Scientist: The target is the bacterial cell division protein ZapB, and the binder is a minibinder.
Target sequence: MNNISNLVELLEEKATSLKEKVDELKSENQKLNQTIEILTKEKENLEREVLVWKEKNEAAKIANSILGSNEDKAKAKLKINSLIREIDTCIAQLSK
Starting binder sequence: SSSSSSAAKRERIRRSAAPLSKIKPRLARAVRVLERKVEKREEEEEELDDDDVEENEELIERGEKAIERARFFLEAAEEFLEENS

Computed backbone of the complex, before any changes:
């Protein structure tokens, strides 16, 4: 019975087992990376939706302020006129 | 009396909303003009040098942001007027 041959066979078995473990970890890593990519895209989409809803809420507050005090109405008018002015500024810049 | 109170409330809302009804079409028209200018600048961008392209993109982005804010306001104003008509 060759003791060196048995040691070589044992090393081959351990190397195979280690390779299988490495392959399993690579597969799990790949799955985790795919999950991270999906969650990142969902996070970005939700962040965009939050910004959209914040803008809608601000616009609704301005529209509803017409039922408020004279000070609230004056602030809303200033905000609306500022928006029109910004649009006119953009038009002028794009018309060069 | 509650019927009278409700009618008085509706009339106060209608009078308070009158300035919004006037400003809404002015803003909508300005938005349409800006949209056409942005579209024209986007179509003409390929004829610009790299440095001019960057400046052009900044102007387009500014215009698109202003359009978006105005569109949200117009939507909110329309919803408010419909709910209080």
């Amino acid at each position: 019975m060759n003791n060196i041959s048995n040691l070589v066979e044992l090393l081959e078995e351990k190397a195979t087992s280690l390779k299988e473990k490495v392959d399993e970890l690579k597969s799990e890593n790949q799955k985790l990376n795919q999950t991270i990519e999906i969650l990142t895209k969902e996070k970005e989409n939700l962040e965009r939706e939050v910004l959209v809803w914040k803008e809608k809420n601000e616009a609704a507050k301005i529209a509803n302020s017409i039922l408020g005090s004279n000070e609230d109405k004056a602030k809303a008018k200033l905000k609306i006129n500022s928006l029109i002015r910004e649009i006119d500024t953009c038009i002028a810049q794009l018309s060069k | 009396s509650s019927s009278s109170s409700s009618a008085a409330k509706r009339e106060r809302i209608r009078r308070s909303a009158a300035p919004l009804s006037k400003i809404k079409p002015r803003l909508a028209r300005a938005v349409r003009v800006l949209e056409r200018k942005v579209e024209k600048r986007e179509e003409e961008e390929e004829e610009l040098d790299d440095d001019d392209v960057e400046e052009n993109e900044e102007l387009i982005e500014r215009g698109e942001k202003a359009i978006e804010r105005a569109r949200f306001f117009l939507e909110a104003a329309e919803e408010f007027l419909e709910e209080n008509s």
Everything we say here about structure or binding is computed, and none of it has been measured. Taking the starting design as the baseline, what does the binder mutation L59->F do?

Colleague: Predicted affinity falls, so the baseline stays. L59 sits in the binder's second helix, where it rests against the target's Q93. F59 keeps that contact and adds the target's L94. Meanwhile, I23 no longer touches the target's I84, R41 loses its hydrogen bond to the backbone of Q93, and R62 loses C90. My inference is that one extra greasy contact doesn't make up for those losses.

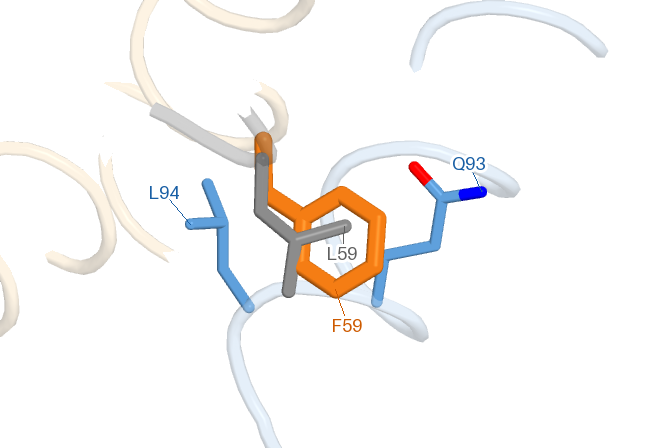
Close-up of L59->F, with the old side chain in gray, the new one in orange and the target's Q93 and L94 in blue. Only one of the repeated predictions is pictured each time, with dashes for its possible hydrogen bonds; the text counts only contacts that most of the models share.

Scientist: Next, three mutations in the binder's first helix, made together: S16->L, A17->V and V33->L. How does that design compare?

Colleague: It scores far below the baseline, which is unchanged. Before the mutations, S16 lies against the target's I66, A17 only grazes that same residue, and V33 covers I91. The model gives no trustworthy placement for the triple variant, so there are no new contacts to compare. All three new side chains are greasy, and trading the polar serine for leucine may be part of the problem, but the design can't say which mutation does the harm.

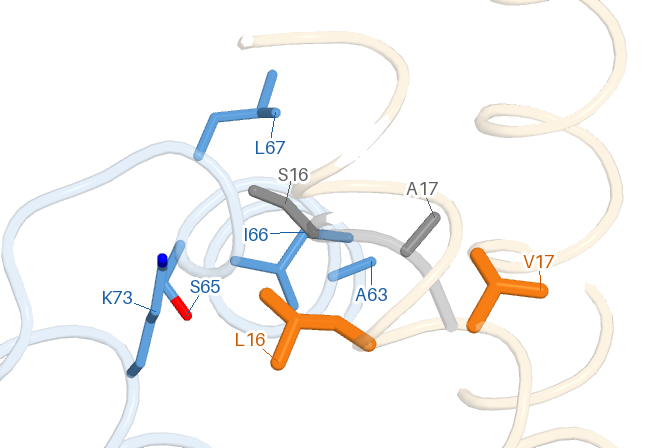
Close-up of S16->L and A17->V, with the variant laid onto the earlier design's pose and the target's A63, S65, I66, L67 and K73 drawn.

Scientist: What about a larger side chain in the middle of the first helix, L27->F?

Colleague: It comes out about level with the baseline, so it isn't carried forward. L27 touches the target's L83. F27 keeps L83 and reaches I84 and I87 as well, as a bigger aromatic side chain can. Elsewhere, I23 gives up I84 and A70 gives up L83. The gains and losses plausibly cancel.

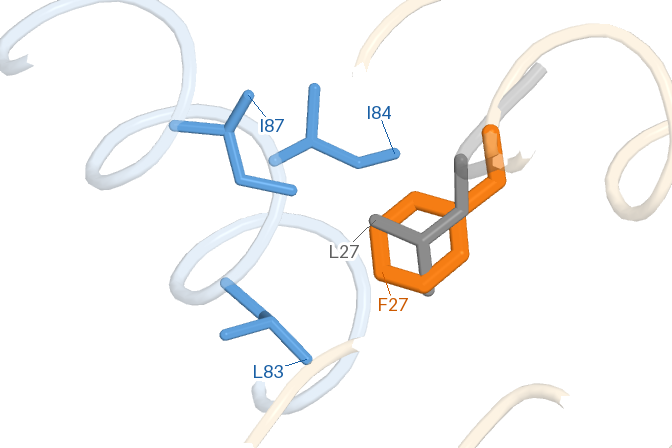
Close-up of L27->F, with the target's L83, I84 and I87 drawn.

Scientist: Now A17->Y in the first helix, with A66->I and F73->L in the second. Does the combination help?

Colleague: There is no real change in predicted affinity, and the baseline stands. Y17 makes a proper contact with the target's I66, which A17 only brushes. I66 of the binder settles against the target's E86, I87 and C90, where A66 has only light contact. L73 holds the same three target residues as F73: A59, I62 and I80. A30 also gains the target's I87, but I23 loses I84, L59 loses Q93 and R62 loses C90. The new greasy contacts are probably offset by those losses, though the three mutations can't be separated.

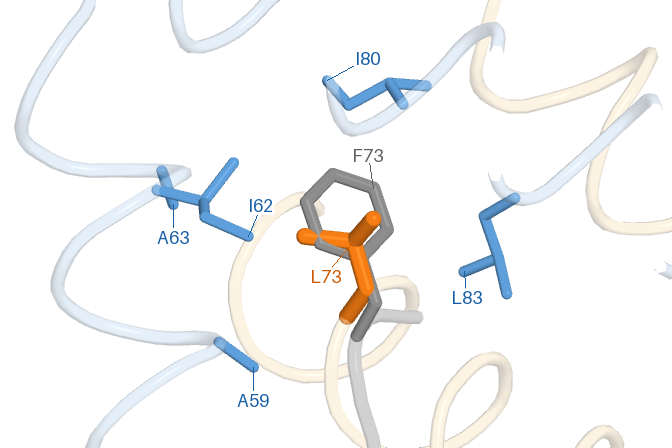
Close-up of F73->L, with the target's A59, I62, A63, I80 and L83 drawn.

Scientist: R41->W is a single change near the end of the binder's first helix. What happens there?

Colleague: It is predicted to destabilize the complex severely, so R41 stays. In the baseline, R41 hydrogen-bonds to the backbone of the target's Q93 and L94 and also lies against L94. With tryptophan, the prediction no longer settles on a dependable pose. Tryptophan is large and aromatic but has no positive charge, and it probably can't replace arginine's polar contacts with that stretch of backbone.

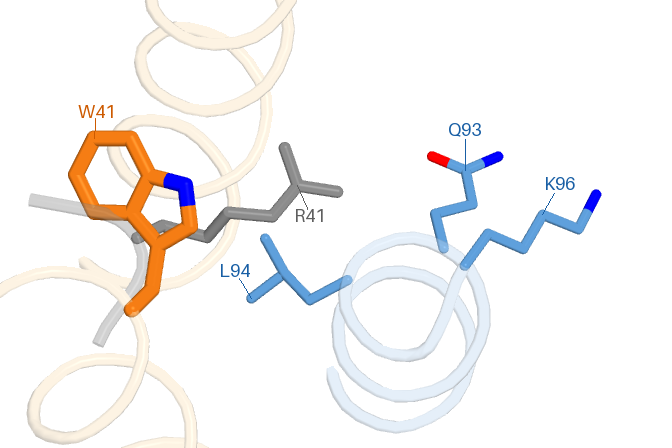
Close-up of R41->W, with the target's Q93, L94 and K96 drawn.

Scientist: And reversing a charge in the second helix, R62->E?

Colleague: Predicted affinity falls, and the baseline keeps its arginine. R62 forms a salt bridge with the target's E86, a hydrogen bond with Q93 and a contact with C90. E62 keeps only a faint touch on C90. Some contacts appear elsewhere: L20 reaches A76, I23 reaches K77 and L27 reaches I80, all on the target. Others go, including S16 with I66. The likely reason for the drop is charge, since a glutamate can't pair with another glutamate.

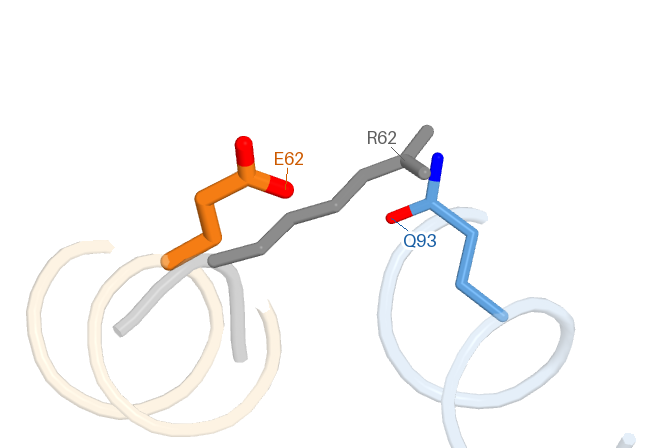
Close-up of R62->E, with the old binder laid onto the new pose and the target's Q93 drawn.

Scientist: Then S16->I in the first helix, together with F73->K and F80->M in the second?

Colleague: This design scores far below the baseline, and none of it is kept. S16 starts out against the target's I66. F73 sits among A59, I62 and I80, and F80 covers A63, N64, I66 and L67. The variant's pose is too uncertain to read. Putting a charged lysine among A59, I62 and I80 looks costly, but with three mutations at once that remains a suspicion.

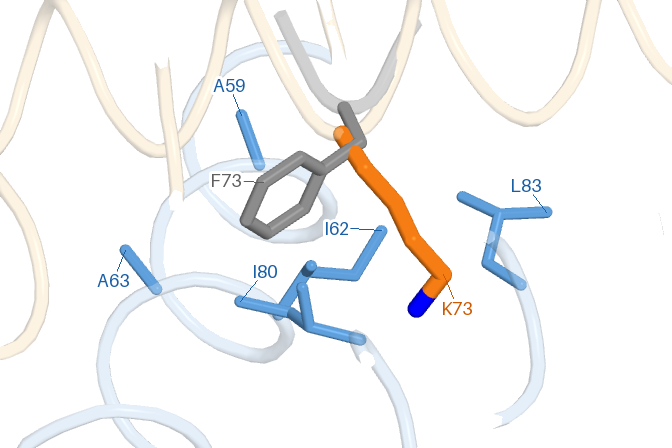
Close-up of F73->K, with the target's A59, I62, A63, I80 and L83 drawn.

Scientist: S16->L comes up again, now with K37->L in the first helix and I60->Y in the second. Where does it land?

Colleague: Far below the baseline, which doesn't move. K37 lies along the target's I91 and L94 and hydrogen-bonds to S95, while I60 merely skims L94. The model offers no reliable arrangement for the variant. Leucine at 37 can't make the polar contact with S95, which may contribute, but S16->L and I60->Y are equally open to blame.

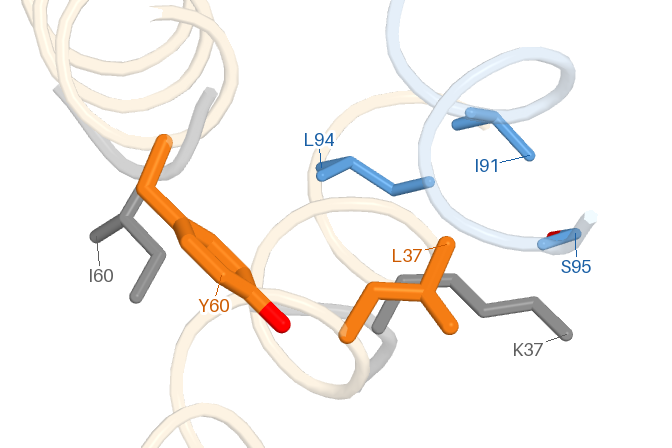
Close-up of K37->L and I60->Y, with the target's I91, L94 and S95 drawn.

Scientist: What if V33->H and R41->L in the first helix are combined with F73->L in the second?

Colleague: The complex is predicted to be strongly destabilized, and the baseline holds. V33 covers the target's I91, R41 hydrogen-bonds to the backbone of Q93 and L94, and F73 contacts A59, I62 and I80. No believable pose emerges for the variant. Losing arginine's polar contacts at 41 could account for much of this, since leucine can't make them, but the mutations come as a set.

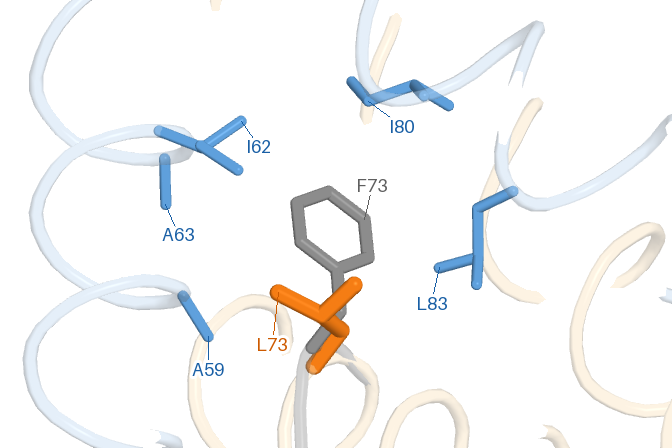
Close-up of F73->L, with the variant laid onto the earlier design's pose and the target's A59, I62, A63, I80 and L83 drawn.

Scientist: Next is L20->E in the first helix, with L59->K and A70->L in the second.

Colleague: Predicted affinity falls steeply, so all three are dropped. L20 has a marginal contact with the target's I66, L59 rests on Q93, and the small A70 meets L83. Again, the variant has no pose firm enough to show what replaces them. A charge near I66 and a bulkier side chain facing L83 are both possible culprits, and nothing here separates them.

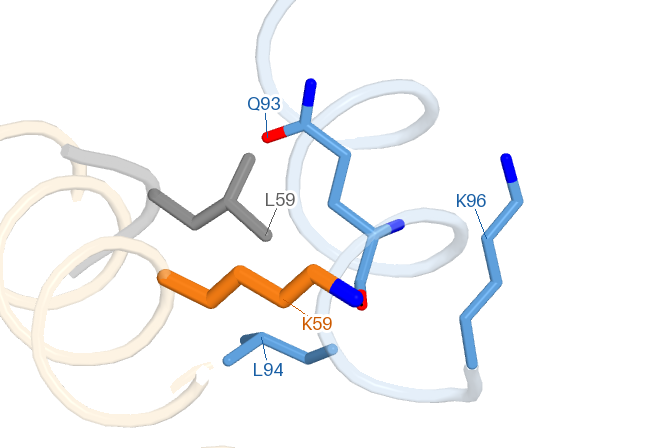
Close-up of L59->K, with the target's Q93, L94 and K96 drawn.

Scientist: L34->R changes only one residue in the first helix. Is it tolerated?

Colleague: No, it scores far below the baseline, and L34 remains. That leucine lies against the target's I87, C90 and I91, a largely greasy patch. With arginine there, the model loses confidence in the whole arrangement. The probable reason is that a charged side chain is a poor match for those neighbors.

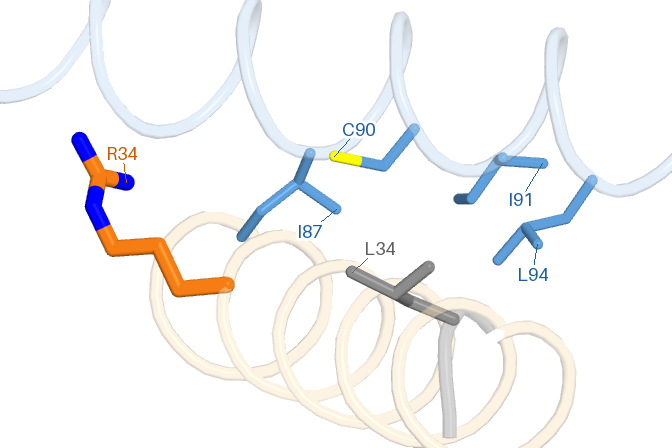
Close-up of L34->R, with the variant laid onto the earlier design's pose and the target's I87, C90, I91 and L94 drawn.

Scientist: Three more in the first helix: P19->E, L27->I and A30->L. How do they do together?

Colleague: This design scores above the baseline and replaces it, so E19, I27 and L30 are carried forward. P19 has no lasting contact with the target, whereas E19 forms salt bridges with K73 and K77. I27 touches the target's I84 where L27 touches L83. L30 has only light contacts, with I84, I87, D88 and I91. R26 gains I84 as I23 gives it up. The opposite charges at 19 are the clearest new feature, though the gain belongs to the set.

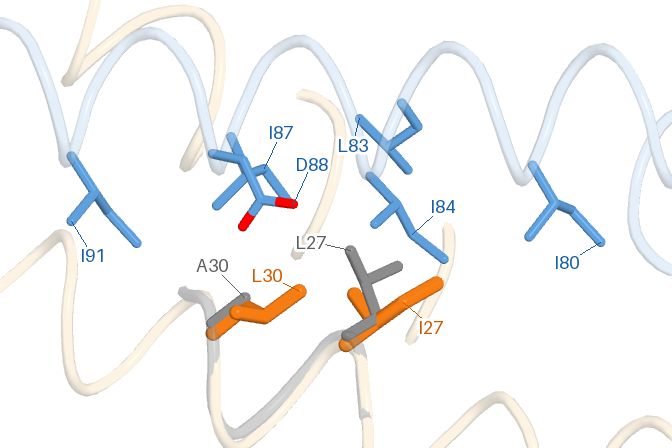
Close-up of L27->I and A30->L, with the target's I80, L83, I84, I87, D88 and I91 drawn.

Scientist: On that new baseline, what do S16->D, E19->R and R26->K do, all in the first helix?

Colleague: Predicted affinity falls, and the baseline stays. S16 now hydrogen-bonds to the backbone of the target's I66 as well as lying against it. D16 keeps the I66 contact and adds a salt bridge with K73. R19, however, puts a positive charge close to K73, where E19 pairs with both K73 and K77. K26 loses R26's contact with I84. The like charges at 19 are a plausible cause, but not an isolated one.

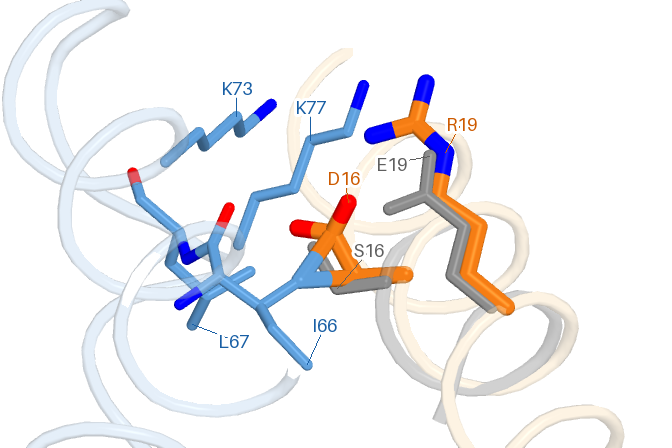
Close-up of S16->D and E19->R, with the target's I66, L67, K73 and K77 drawn.

Scientist: Back to position 59 in the second helix, this time L59->R alone?

Colleague: It is a near tie, so the baseline keeps L59. R59 still lies against the target's Q93 and adds a hydrogen bond to that residue's backbone. The extra polar contact brings no clear predicted benefit, and the contacts don't explain why.

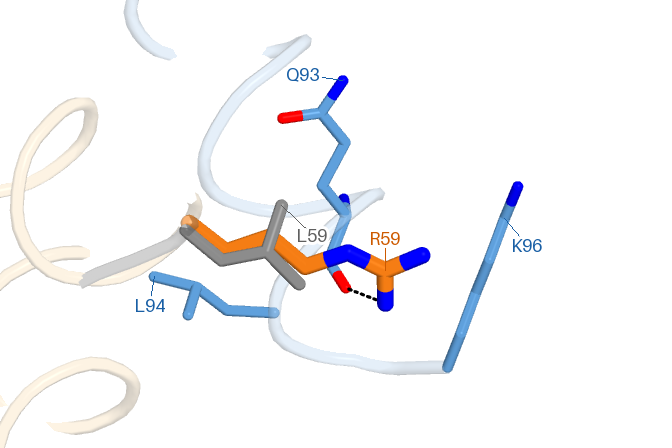
Close-up of L59->R, with the target's Q93, L94 and K96 drawn.

Scientist: And L59->R together with S16->D and R69->K?

Colleague: That is also roughly even with the baseline, which is retained. D16 pairs with the target's K73, R59 hydrogen-bonds to the backbone of Q93, and K69 exchanges R69's contact with L83 for a salt bridge with E86. Against that, E19 loses its salt bridge with K73, R41 its hydrogen bond to the backbone of Q93, and R62 its contact with C90. The new charge pairs may simply be paid for by the lost contacts.

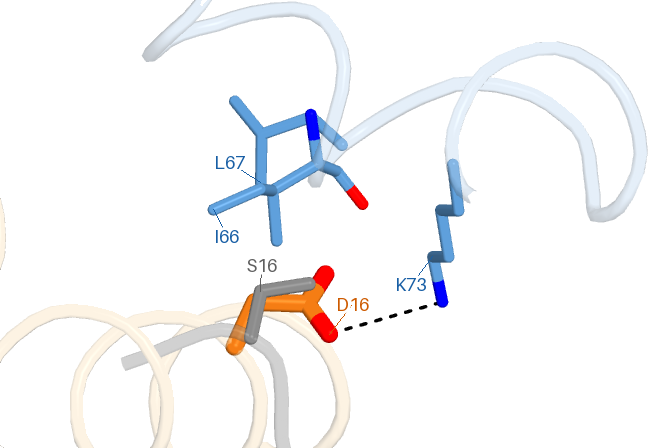
Close-up of S16->D, with the target's I66, L67 and K73 drawn.

Scientist: What does S16->D do by itself?

Colleague: Very little: predicted affinity is essentially unchanged, and S16 stays. D16 touches the target's I66 and L67, hydrogen-bonds to the backbone of L67 and forms a salt bridge with K73. At the same time, E19 loses its own salt bridge with K73, and F73 loses L83. It looks as though one acidic residue takes over K73 from another, with little net gain.

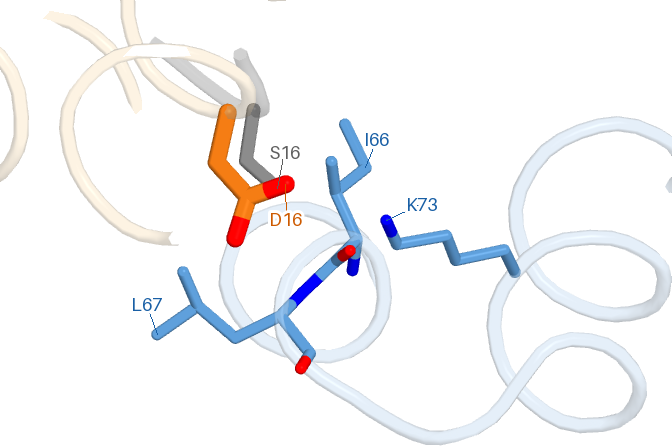
Close-up of S16->D, with the target's I66, L67 and K73 drawn.

Scientist: Near the end of the second helix, how does F80->T compare?

Colleague: It is predicted to stabilize the complex by a wide margin, and it becomes the new baseline. In the previous one, F80 touches only the target's L67. T80 keeps L67, adds A63 and hydrogen-bonds to N64. Nearby, S16 gains a hydrogen bond to K73 and N84 gains a contact with L67, while F73 loses L83. A smaller side chain with a hydroxyl probably suits this mix of polar and greasy neighbors better than a phenyl ring does.

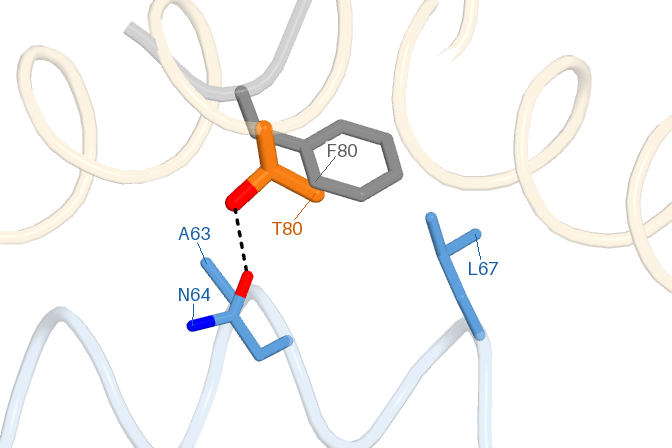
Close-up of F80->T, with the target's A63, N64 and L67 drawn.

Scientist: With T80 in place, what about E68->R, A70->G and T80->P, all in the second helix?

Colleague: The design scores below the baseline, so T80 stays, along with E68 and A70. R68 forms a salt bridge with the target's E55, where E68 sits as a like charge. G70 just grazes L83, while A70 lightly touches both L83 and I87. P80 has only slight contact with A63 and N64, without threonine's hydrogen bond, and N84 loses L67. Proline has no hydroxyl to offer N64, which may outweigh the better charge match at 68, though the three aren't separated.

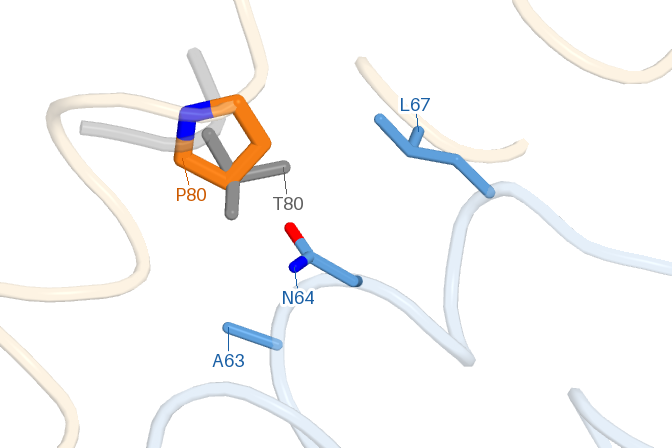
Close-up of T80->P, with the target's A63, N64 and L67 drawn.

Scientist: Finally, S16->T in the first helix, which keeps the hydroxyl and adds a little bulk?

Colleague: Predicted affinity drops sharply, and the baseline keeps its serine. S16 hydrogen-bonds to the backbone of the target's I66 and to K73, and lies against I66 and L67. T16 keeps those neighbors and the K73 bond, but loses the bond to the I66 backbone. F73 even regains L83. The one lost hydrogen bond may matter, but the contacts don't really account for so large a fall.

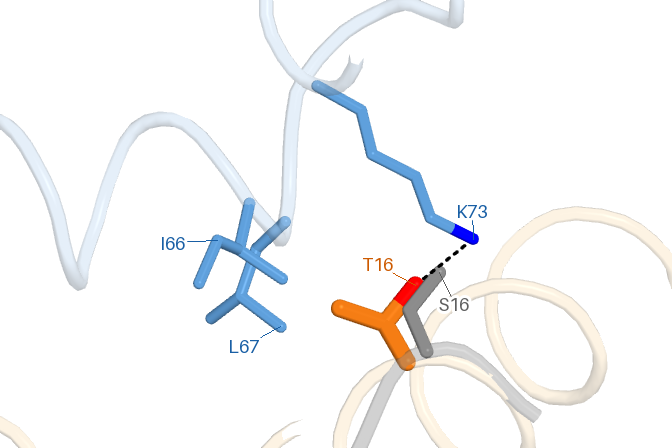
Close-up of S16->T, with the target's I66, L67 and K73 drawn.

Scientist: So which design is best overall?

Colleague: The one carrying P19->E, L27->I, A30->L and F80->T. It scores far above the starting design, and its predicted interface is a confident one.
Final binder sequence: SSSSSSAAKRERIRRSAAELSKIKPRIARLVRVLERKVEKREEEEEELDDDDVEENEELIERGEKAIERARFFLEAAEETLEENS

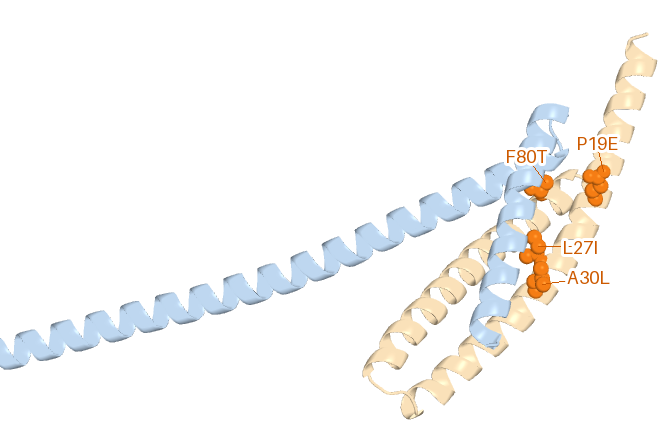
The whole final complex, with the target in pale blue, the binder in pale orange and the side chains that differ from the start as orange spheres.

Scientist: What does this target want from a binder, then?

Colleague: The predictions favor a greasy center with well-placed polar and charged contacts around it. In the first helix, L34 should stay hydrophobic against the target's I87, C90 and I91, because arginine alone there is very costly. R41 should stay arginine for the backbone near Q93 and L94. Tryptophan fails there by itself, and leucine fails in a combination.

In the second helix, position 62 favors a positive charge facing the target's E86, and glutamate is worse. Position 73 lies among A59 or A63, I62 and I80, which suits a hydrophobic side chain. Leucine holds level in one combination but is part of a failed one, and lysine appears only in a failure. Position 80 favors threonine beside A63, N64 and L67. Phenylalanine is clearly worse, while methionine and proline appear only in losing sets.

Position 16 favors serine near I66 and K73. Aspartate alone is tolerated, threonine is poor, and leucine and isoleucine occur only in designs that fail. An acidic residue at 19 suits K73 and K77, though its benefit is never isolated from the changes at 27 and 30. Position 59 is more forgiving: arginine matches leucine against Q93, but phenylalanine is worse.

What to avoid, on these predictions, is a charge in the greasy center, a like charge facing the target's lysines or E86, and extra bulk at 16. A new contact isn't enough on its own either, since several designs gain one and lose others elsewhere.